# Fitting a nanobody to an Alkalimonas SEC-C motif protein

The surface covered here belongs to a SEC-C motif-containing protein from Alkalimonas. It is built from helices and strands, with aromatic and aliphatic side chains lying among polar and acidic ones. The binder is a nanobody that reaches it with its three CDR loops.

Target sequence: MHCYCGSGLSYSHCCQPYHSGLRQAETCEQLMRSRYSAFCLKELPYLQLSCVAELQVEQSPEQMRDFVSQVHFVRLQLLPLPHVVFSNDEGYVHFQVWYLLGNQLHSFSELSHFVRQQDRWLYSSGDVREHAAQKVGRNDPCPCGSGRKFKACQPHVASGHAAA

Starting nanobody: QVQLQESGGGLVQAGGSLRLSCAASGITSPIIFMAWYRQTPGKQRERIAIIRLSGSTDYVDSVKGRFTISRDDAKNTMYLQMNSLIPEDTAVYYCNLGLMFLLGVRQFWGRGTQVTVSS

Folding the sequences together gives this model.
Amino acid sequence: MHCYCGSGLSYSHCCQPYHSGLRQAETCEQLMRSRYSAFCLKELPYLQLSCVAELQVEQSPEQMRDFVSQVHFVRLQLLPLPHVVFSNDEGYVHFQVWYLLGNQLHSFSELSHFVRQQDRWLYSSGDVREHAAQKVGRNDPCPCGSGRKFKACQPHVASGHAAA
Amino acid sequence: QVQLQESGGGLVQAGGSLRLSCAASGITSPIIFMAWYRQTPGKQRERIAIIRLSGSTDYVDSVKGRFTISRDDAKNTMYLQMNSLIPEDTAVYYCNLGLMFLLGVRQFWGRGTQVTVSS
């Protein structure tokens, strides 16, 4: 089974070691991809523990669980970074995600900020931009990027393919 | 900065109606839920209505059939239509919303608006 994060690797060789606690993310990109796949798999403890303490206090596990049950994520795509100044203890990842609500395709992009604390990368904040929703017809190309028609693509199976 | 501002509260006679509004500003990420809470003196804040990203809604039993939550995404505004009001509905009403950040949720609260229902 390919990992939901779209790395092209199997889940067991990609994000599962992070979700199980066997490994810690060594880069911001690894952390971002592991958080996306955790969301798809409803690995909510991982999402709580992979952010800064301020966010851990602010988040509601009940509301997070309620939200993840409402949407079907179909694609994650990394985007080029804008001009940013890096340091050893800070990093950025720019990405876009797509999700379905019925036949409506939604997406947002985020320039996410990460900090390194005690040799662990943690999500700290992000600049999010929501994009206009689009209707997806049954015979349209699937928004996951598989090249299949929407009616025939794995987004109809909750545990299907990670987006290519 | 995300800011929430309630309006539409006030004094109304029993049997009457009010419409509360909550205008959100500084929104750049998806609003994944919006909710109304109310609080009477000496009691904890109670969620009375929620509308989710999917459009699904839930209400506490005491307001079902009388209150309706709705949202206008173009204006980033949530409404609570309150009909057939009774004195027990007297409370401070708070708006609440959750925003999505890297697949996490952050919550924001308004200052509250007083609703008083006289007999």

All structures and binding effects described here are computed, and none is measured. Numbering runs sequentially along each chain and follows no antibody scheme. Every mutation is in the binder, and each variant is built on and compared with the baseline, the best design so far.

## The rim of the site

Is it true that Thr28Glu + Ser54Pro would leave binding unaffected? No, binding is predicted to drop. In CDR1, the binder's Thr28 hydrogen-bonds to the backbone of target Val128, whereas Glu28 keeps only a backbone bond with target Glu130. In CDR2, Pro54 loses serine's backbone hydrogen bond to target Gln70, as might be expected of a residue with no amide hydrogen. Either loss could contribute, and the starting design remains the baseline.

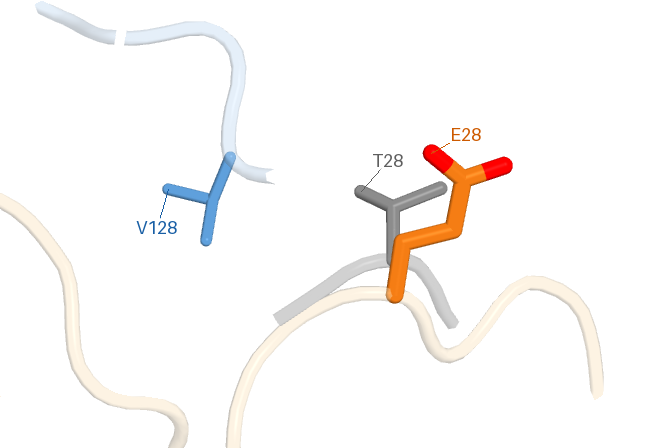
Thr28Glu beside target Val128, with the old side chain gray, the new one orange and target residues blue. In every panel, a dashed line is a polar contact in that particular model; the text follows the consensus of the predictions, so the two can differ.

How does the Ser29Trp + Met100Ile variant stack up against the baseline? It falls behind in predicted binding and is dropped. The binder's Ser29 rests on target Val128, and Met100 in CDR3 lies against target Phe67 and Phe108. The variant cannot be placed reliably on the target, so its contacts offer no explanation.

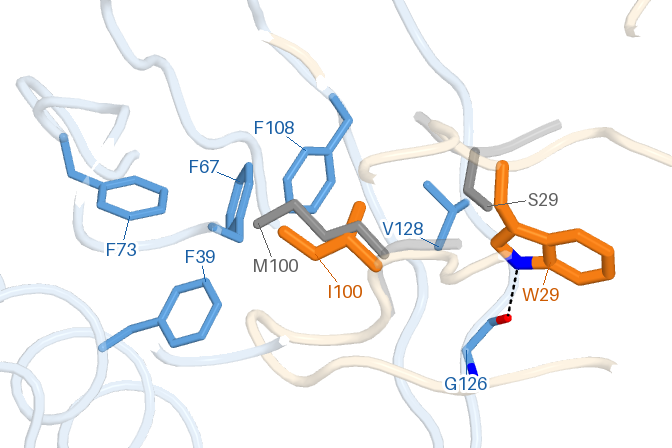
Met100Ile and Ser29Trp, with target Phe39, Phe67, Phe108 and Val128.

How would you characterise the impact of Phe33Trp + Leu53Arg on the bound state? Its predicted stability is about the same. The binder's Trp33 leans on target Gln63 just as phenylalanine does. Leu53 touches target Tyr99 and Leu101 and makes a backbone hydrogen bond to Gln70. Arg53 gives up that bond but stays on target Leu101, hydrogen-bonds to Tyr99 and His106, and forms a salt bridge with Glu130. The cost of removing water from these polar groups may offset their gains. The baseline stands.

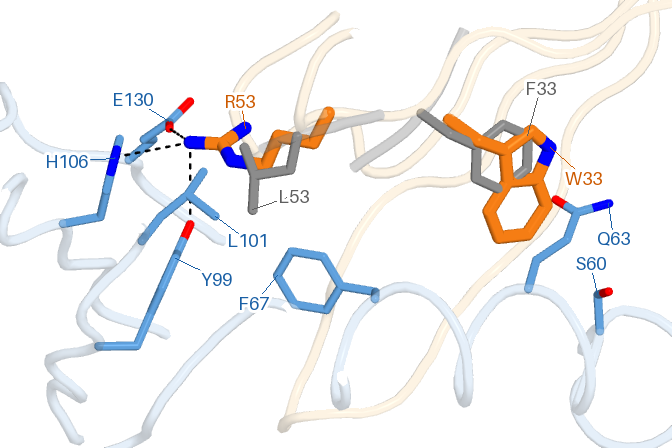
Leu53Arg and Phe33Trp, with target Gln63, Tyr99, Leu101, His106 and Glu130.

## The aromatic pocket and its neighbours

Is the Leu102Ser + Leu103Phe variant likely to gain or lose affinity? It is predicted to gain. At the CDR3 tip, Ser102 sheds leucine's packing on target Phe95 and Phe114 but keeps the backbone hydrogen bonds to Arg35 and Glu110. The binder's Leu103 sits against target Arg35, Tyr36, Phe39 and Phe73. Phe103 leaves Phe73 and extends to target Met32, Leu47, Phe95, Val97 and Phe108. A ring plausibly fills this largely nonpolar pocket better, though the mutations are not tested separately. Both enter the baseline.

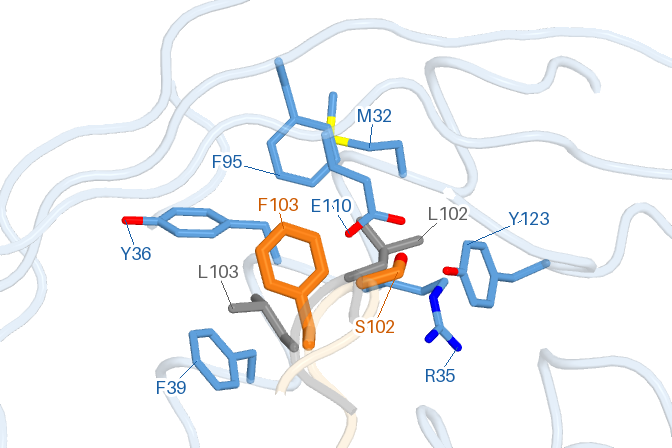
Leu103Phe and Leu102Ser, with target Arg35, Tyr36, Phe39, Phe95 and Glu110.

Would Thr28Val + Phe103Tyr + Gly104Arg leave binding as it is? No, modelled binding weakens and the pose shifts. The binder's Tyr103 keeps target Phe39 but leaves the rest of the pocket for Leu55, Gln59 and Tyr123, perhaps because its hydroxyl is costly to bury. Val28 merely touches target Glu130, without threonine's hydrogen bonds. Arg104 adds a salt bridge to target Glu58 where glycine makes little contact, but the variant is still set aside.

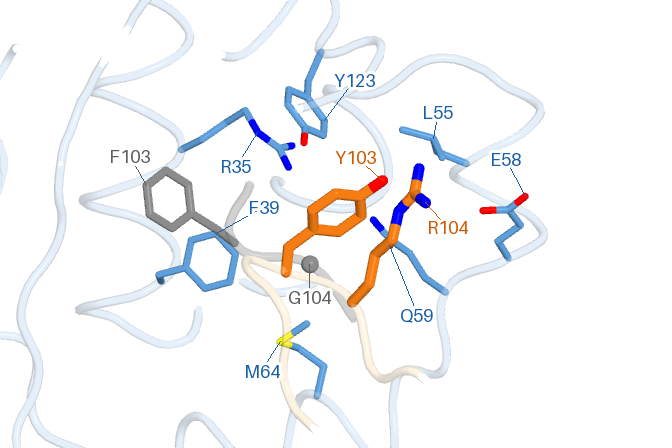
Phe103Tyr and Gly104Arg, with target Phe39, Leu55, Glu58, Gln59 and Tyr123.

Where does Thr28Glu + Met100Phe stand against the baseline? It comes out ahead in predicted binding. The binder's Phe100 keeps methionine's contacts with target Phe39, Met64, Phe67 and Phe108 and adds Phe73, so an aromatic ring seems to suit this cluster. Glu28 retains the backbone pairing with target Glu130 and lies against Val128 and Arg129, although it brings like charges together at Glu130. Thr28Glu also appears in an earlier losing pair, which suggests that its partner mutation or the surrounding sequence matters. Both mutations are carried forward.

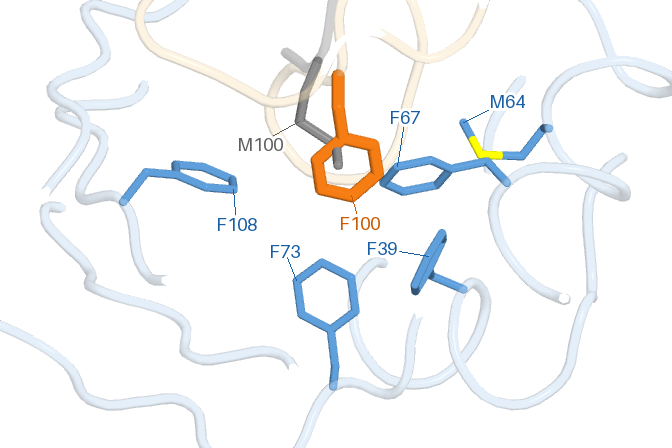
Met100Phe, with target Phe39, Met64, Phe67, Phe73 and Phe108.

What does Glu28Gln + Ile31Lys do to the bound state? It is predicted to destabilise it. The binder's Gln28 removes the like-charge pairing with target Glu130, but also loses the hydrogen bonds there and the packing on Val128 and Arg129. Lys31, like isoleucine, only grazes target Phe67. A looser CDR1 may be responsible, and neither mutation is kept.

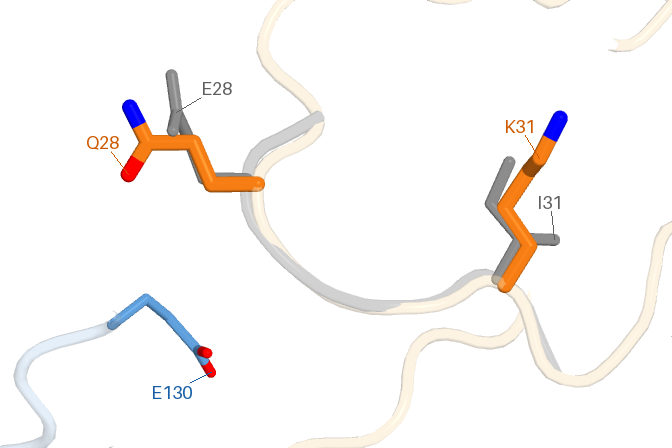
Glu28Gln and Ile31Lys near target Glu130, with the old binder laid onto the new pose.

## CDR2 and the CDR3 tip

Should Ser54Glu + Ser102Val raise or lower affinity? Predicted affinity falls sharply. In the baseline, the binder's Ser54 hydrogen-bonds to target Asp66, while the backbone of Ser102 bonds to target Arg35 and Glu110. Glutamate could repel Asp66, and branched valine could crowd the CDR3 tip. With no dependable model of this complex, both ideas remain guesses. The baseline is unchanged.

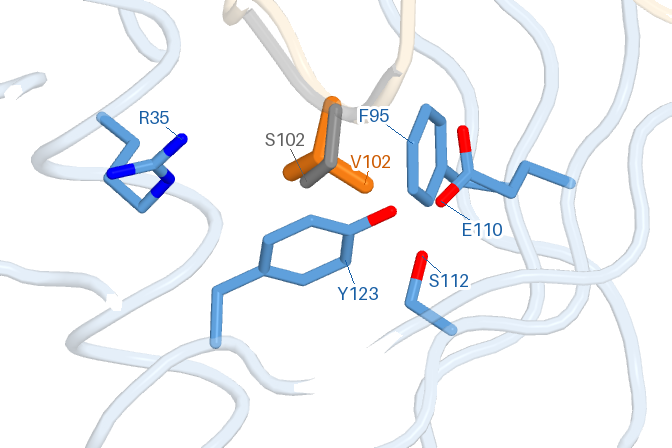
Ser102Val, with target Arg35, Phe95, Glu110 and Tyr123.

Is it true that binding would be indifferent to Phe33Arg + Ser102Pro + Phe103Trp? No, a large drop is predicted, along with a shifted pose. The binder's Pro102 loses the backbone bonds to target Arg35 and Glu110 and lies on Phe108 and Val128 instead. Trp103 still occupies the pocket and hydrogen-bonds to target Glu110, while Arg33 trades packing on target Gln63 for a salt bridge with Asp66. These new contacts apparently do not make up for the rearrangement, which also breaks the binder's Glu28 bonds to target Glu130. The variant is discarded.

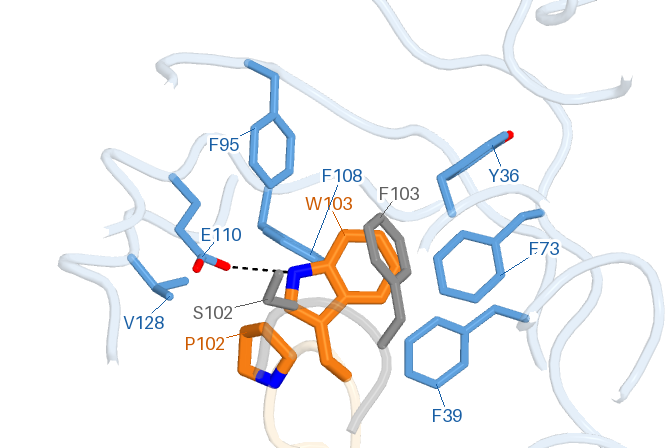
Phe103Trp and Ser102Pro, with target Tyr36, Phe39, Phe95, Phe108, Glu110 and Val128.

How does Glu28Thr + Phe100Gly + Phe103Met compare with the baseline? It trails far behind in computed binding and is not kept. The binder's Gly100 has no side chain to replace phenylalanine's packing and makes no lasting contact. Met103 retains only packing on target Phe39 and makes a backbone bond to Arg35, while Thr28 just brushes target Val128. Removing both rings probably leaves the nonpolar centre poorly filled, though each mutation's share is unknown.

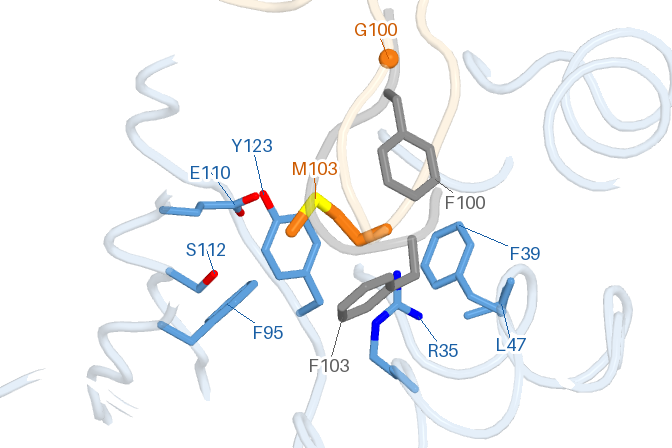
Phe103Met and Phe100Gly, with target Arg35, Phe39, Leu47 and Phe95.

How is the bound state affected by Ser54Tyr + Phe100Leu? It is strongly destabilised in the prediction, and the pose moves. The binder's Leu100 keeps target Phe39, Phe73 and Phe108 and adds Val71, but loses Met64 and Phe67. Tyr54 abandons serine's hydrogen bonds to target Asp66 and reaches Leu101 and His161. Both changes plausibly loosen the hold on the target helix bearing Asp66 and Phe67. The baseline stays.

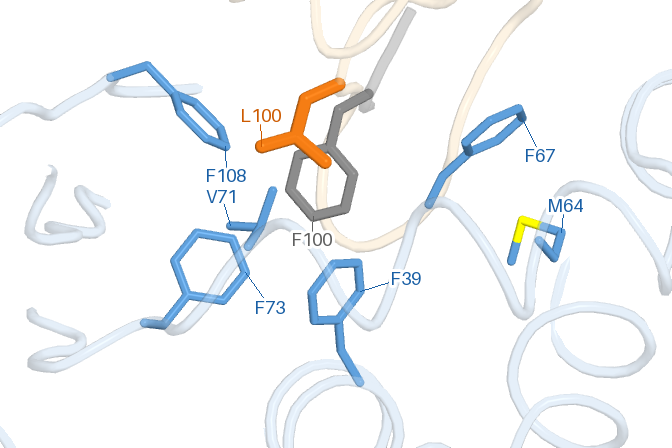
Phe100Leu, with target Phe39, Met64, Phe67, Val71, Phe73 and Phe108.

## The helix face and the flanks of CDR3

Is Ser29His + Leu53Phe + Val105Thr likely to gain or lose affinity? A gain is predicted. The binder's Phe53 preserves leucine's backbone bond to target Asp66 and its packing on Phe67 and Gln70, and also reaches Leu101. His29 rests on target Val128 as serine does, and Thr105 keeps valine's backbone bond to target Gln59 without its packing. The larger ring may help by spanning helix and strand, but it is not tested alone. All three mutations join the baseline, even though the binder's Glu28 loses its hydrogen bonds to target Glu130.

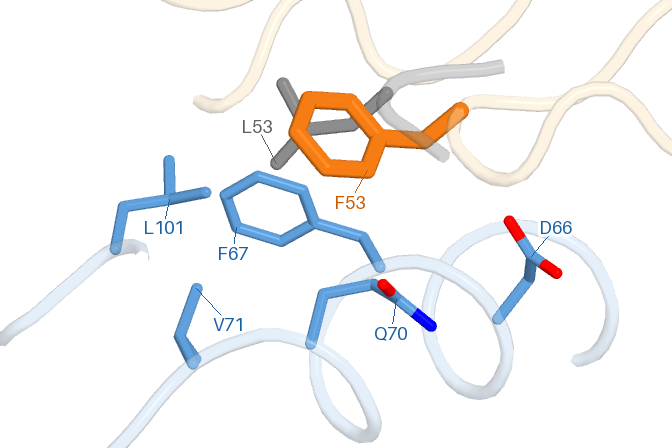
Leu53Phe, with target Asp66, Phe67, Gln70, Val71 and Leu101.

Would binding hold steady with Phe33Leu + Phe101Thr + Phe103Tyr? No, it is predicted to drop steeply, with a change of pose. The binder's Tyr103 again leaves the pocket for target Leu55, Gln59 and Tyr123, which supports the idea that a hydroxyl fits poorly inside. Thr101 loses phenylalanine's contact with target Val128, and Leu33 moves from target Ser60 and Gln63 to Asp66. None is carried forward.

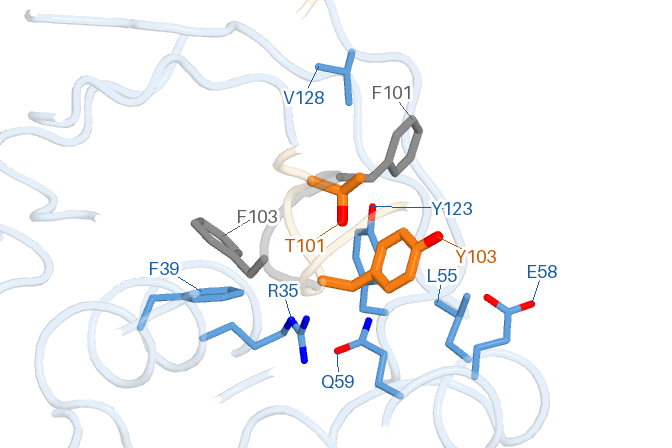
Phe103Tyr and Phe101Thr, with target Phe39, Leu55, Gln59, Tyr123 and Val128.

How does Ser102Tyr + Phe103Tyr measure up to the baseline? It is far behind in predicted binding and is dropped. The mutations replace the binder's Ser102, hydrogen-bonded to target Glu110, and the pocket-filling Phe103. Adjacent tyrosines might overcrowd the tip, but the modelled pose is too uncertain to show a cause.

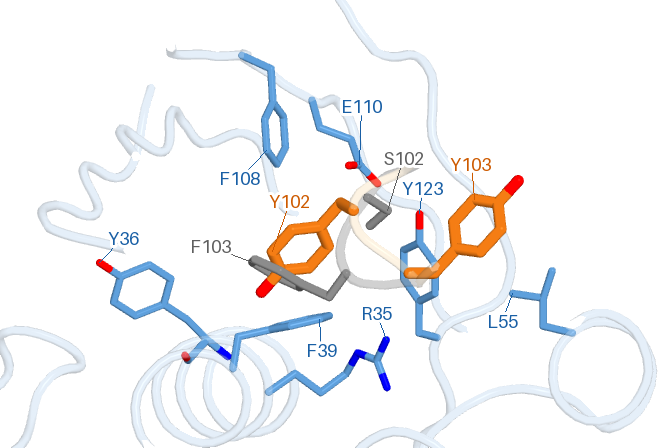
Phe103Tyr and Ser102Tyr, with target Arg35, Tyr36, Phe39, Phe108 and Glu110.

What impact does Phe101Pro + Gly104Ser have on the bound state? It is predicted to be less stable. The binder's Pro101 still touches target Val128, and Ser104, like glycine, only skims target Gln59 and Met64. These contacts do little to explain the result, although both mutations could restrict the shapes CDR3 can adopt. The baseline is retained.

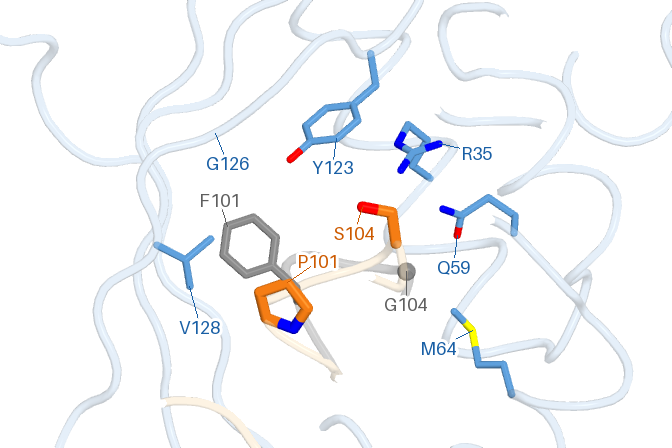
Phe101Pro and Gly104Ser, with target Arg35, Gln59, Met64, Tyr123 and Val128.

## The whole interface

The best design carries Thr28Glu + Ser29His + Leu53Phe + Met100Phe + Leu102Ser + Leu103Phe + Val105Thr. Its predicted binding is far better than that of the start, and its interface is modelled with confidence.

Final nanobody: QVQLQESGGGLVQAGGSLRLSCAASGIEHPIIFMAWYRQTPGKQRERIAIIRFSGSTDYVDSVKGRFTISRDDAKNTMYLQMNSLIPEDTAVYYCNLGLFFSFGTRQFWGRGTQVTVSS

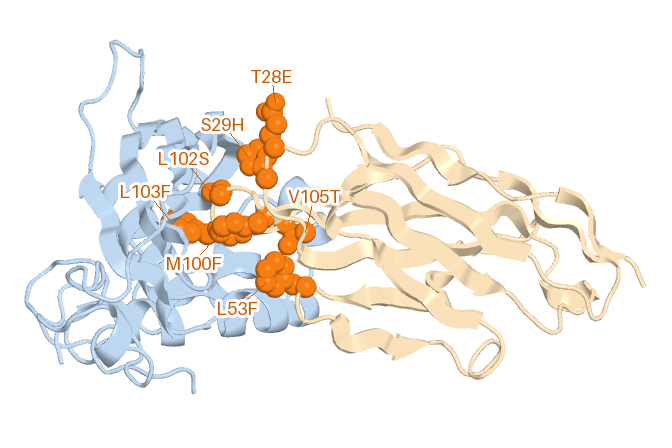
The final complex, with the target pale blue, the binder pale orange and side chains that differ from the start as orange spheres.

## What this target wants

The predictions favor a nonpolar, aromatic core supplied by CDR3. The binder's Phe103 fills the pocket of target Arg35, Tyr36, Phe39, Phe95, Val97 and Phe108, while Phe100 covers target Phe39, Met64, Phe67, Tyr99 and Phe108. Between them, the binder's Phe101 rests on target Val128, and a small, polar Ser102 bonds to target Glu110.

Around that core, the favored binder has Phe53 against target Phe67 and Leu101, and Ser54 hydrogen-bonded to target Asp66. Its unmutated Arg52 and Arg106 pair with target Glu62 and Glu58. Binder position 28 gives mixed evidence, and its hydrogen bonds appear dispensable.

The predictions disfavor variants with tyrosine at binder position 103, glycine or branched aliphatic residues in place of the ring or methionine at 100, or proline at 54, 101 or 102. Other replacements of Ser54 and Ser102 also fare poorly, and new salt bridges do not rescue a displaced pose. Because every variant combines mutations, these preferences for single positions remain inferences.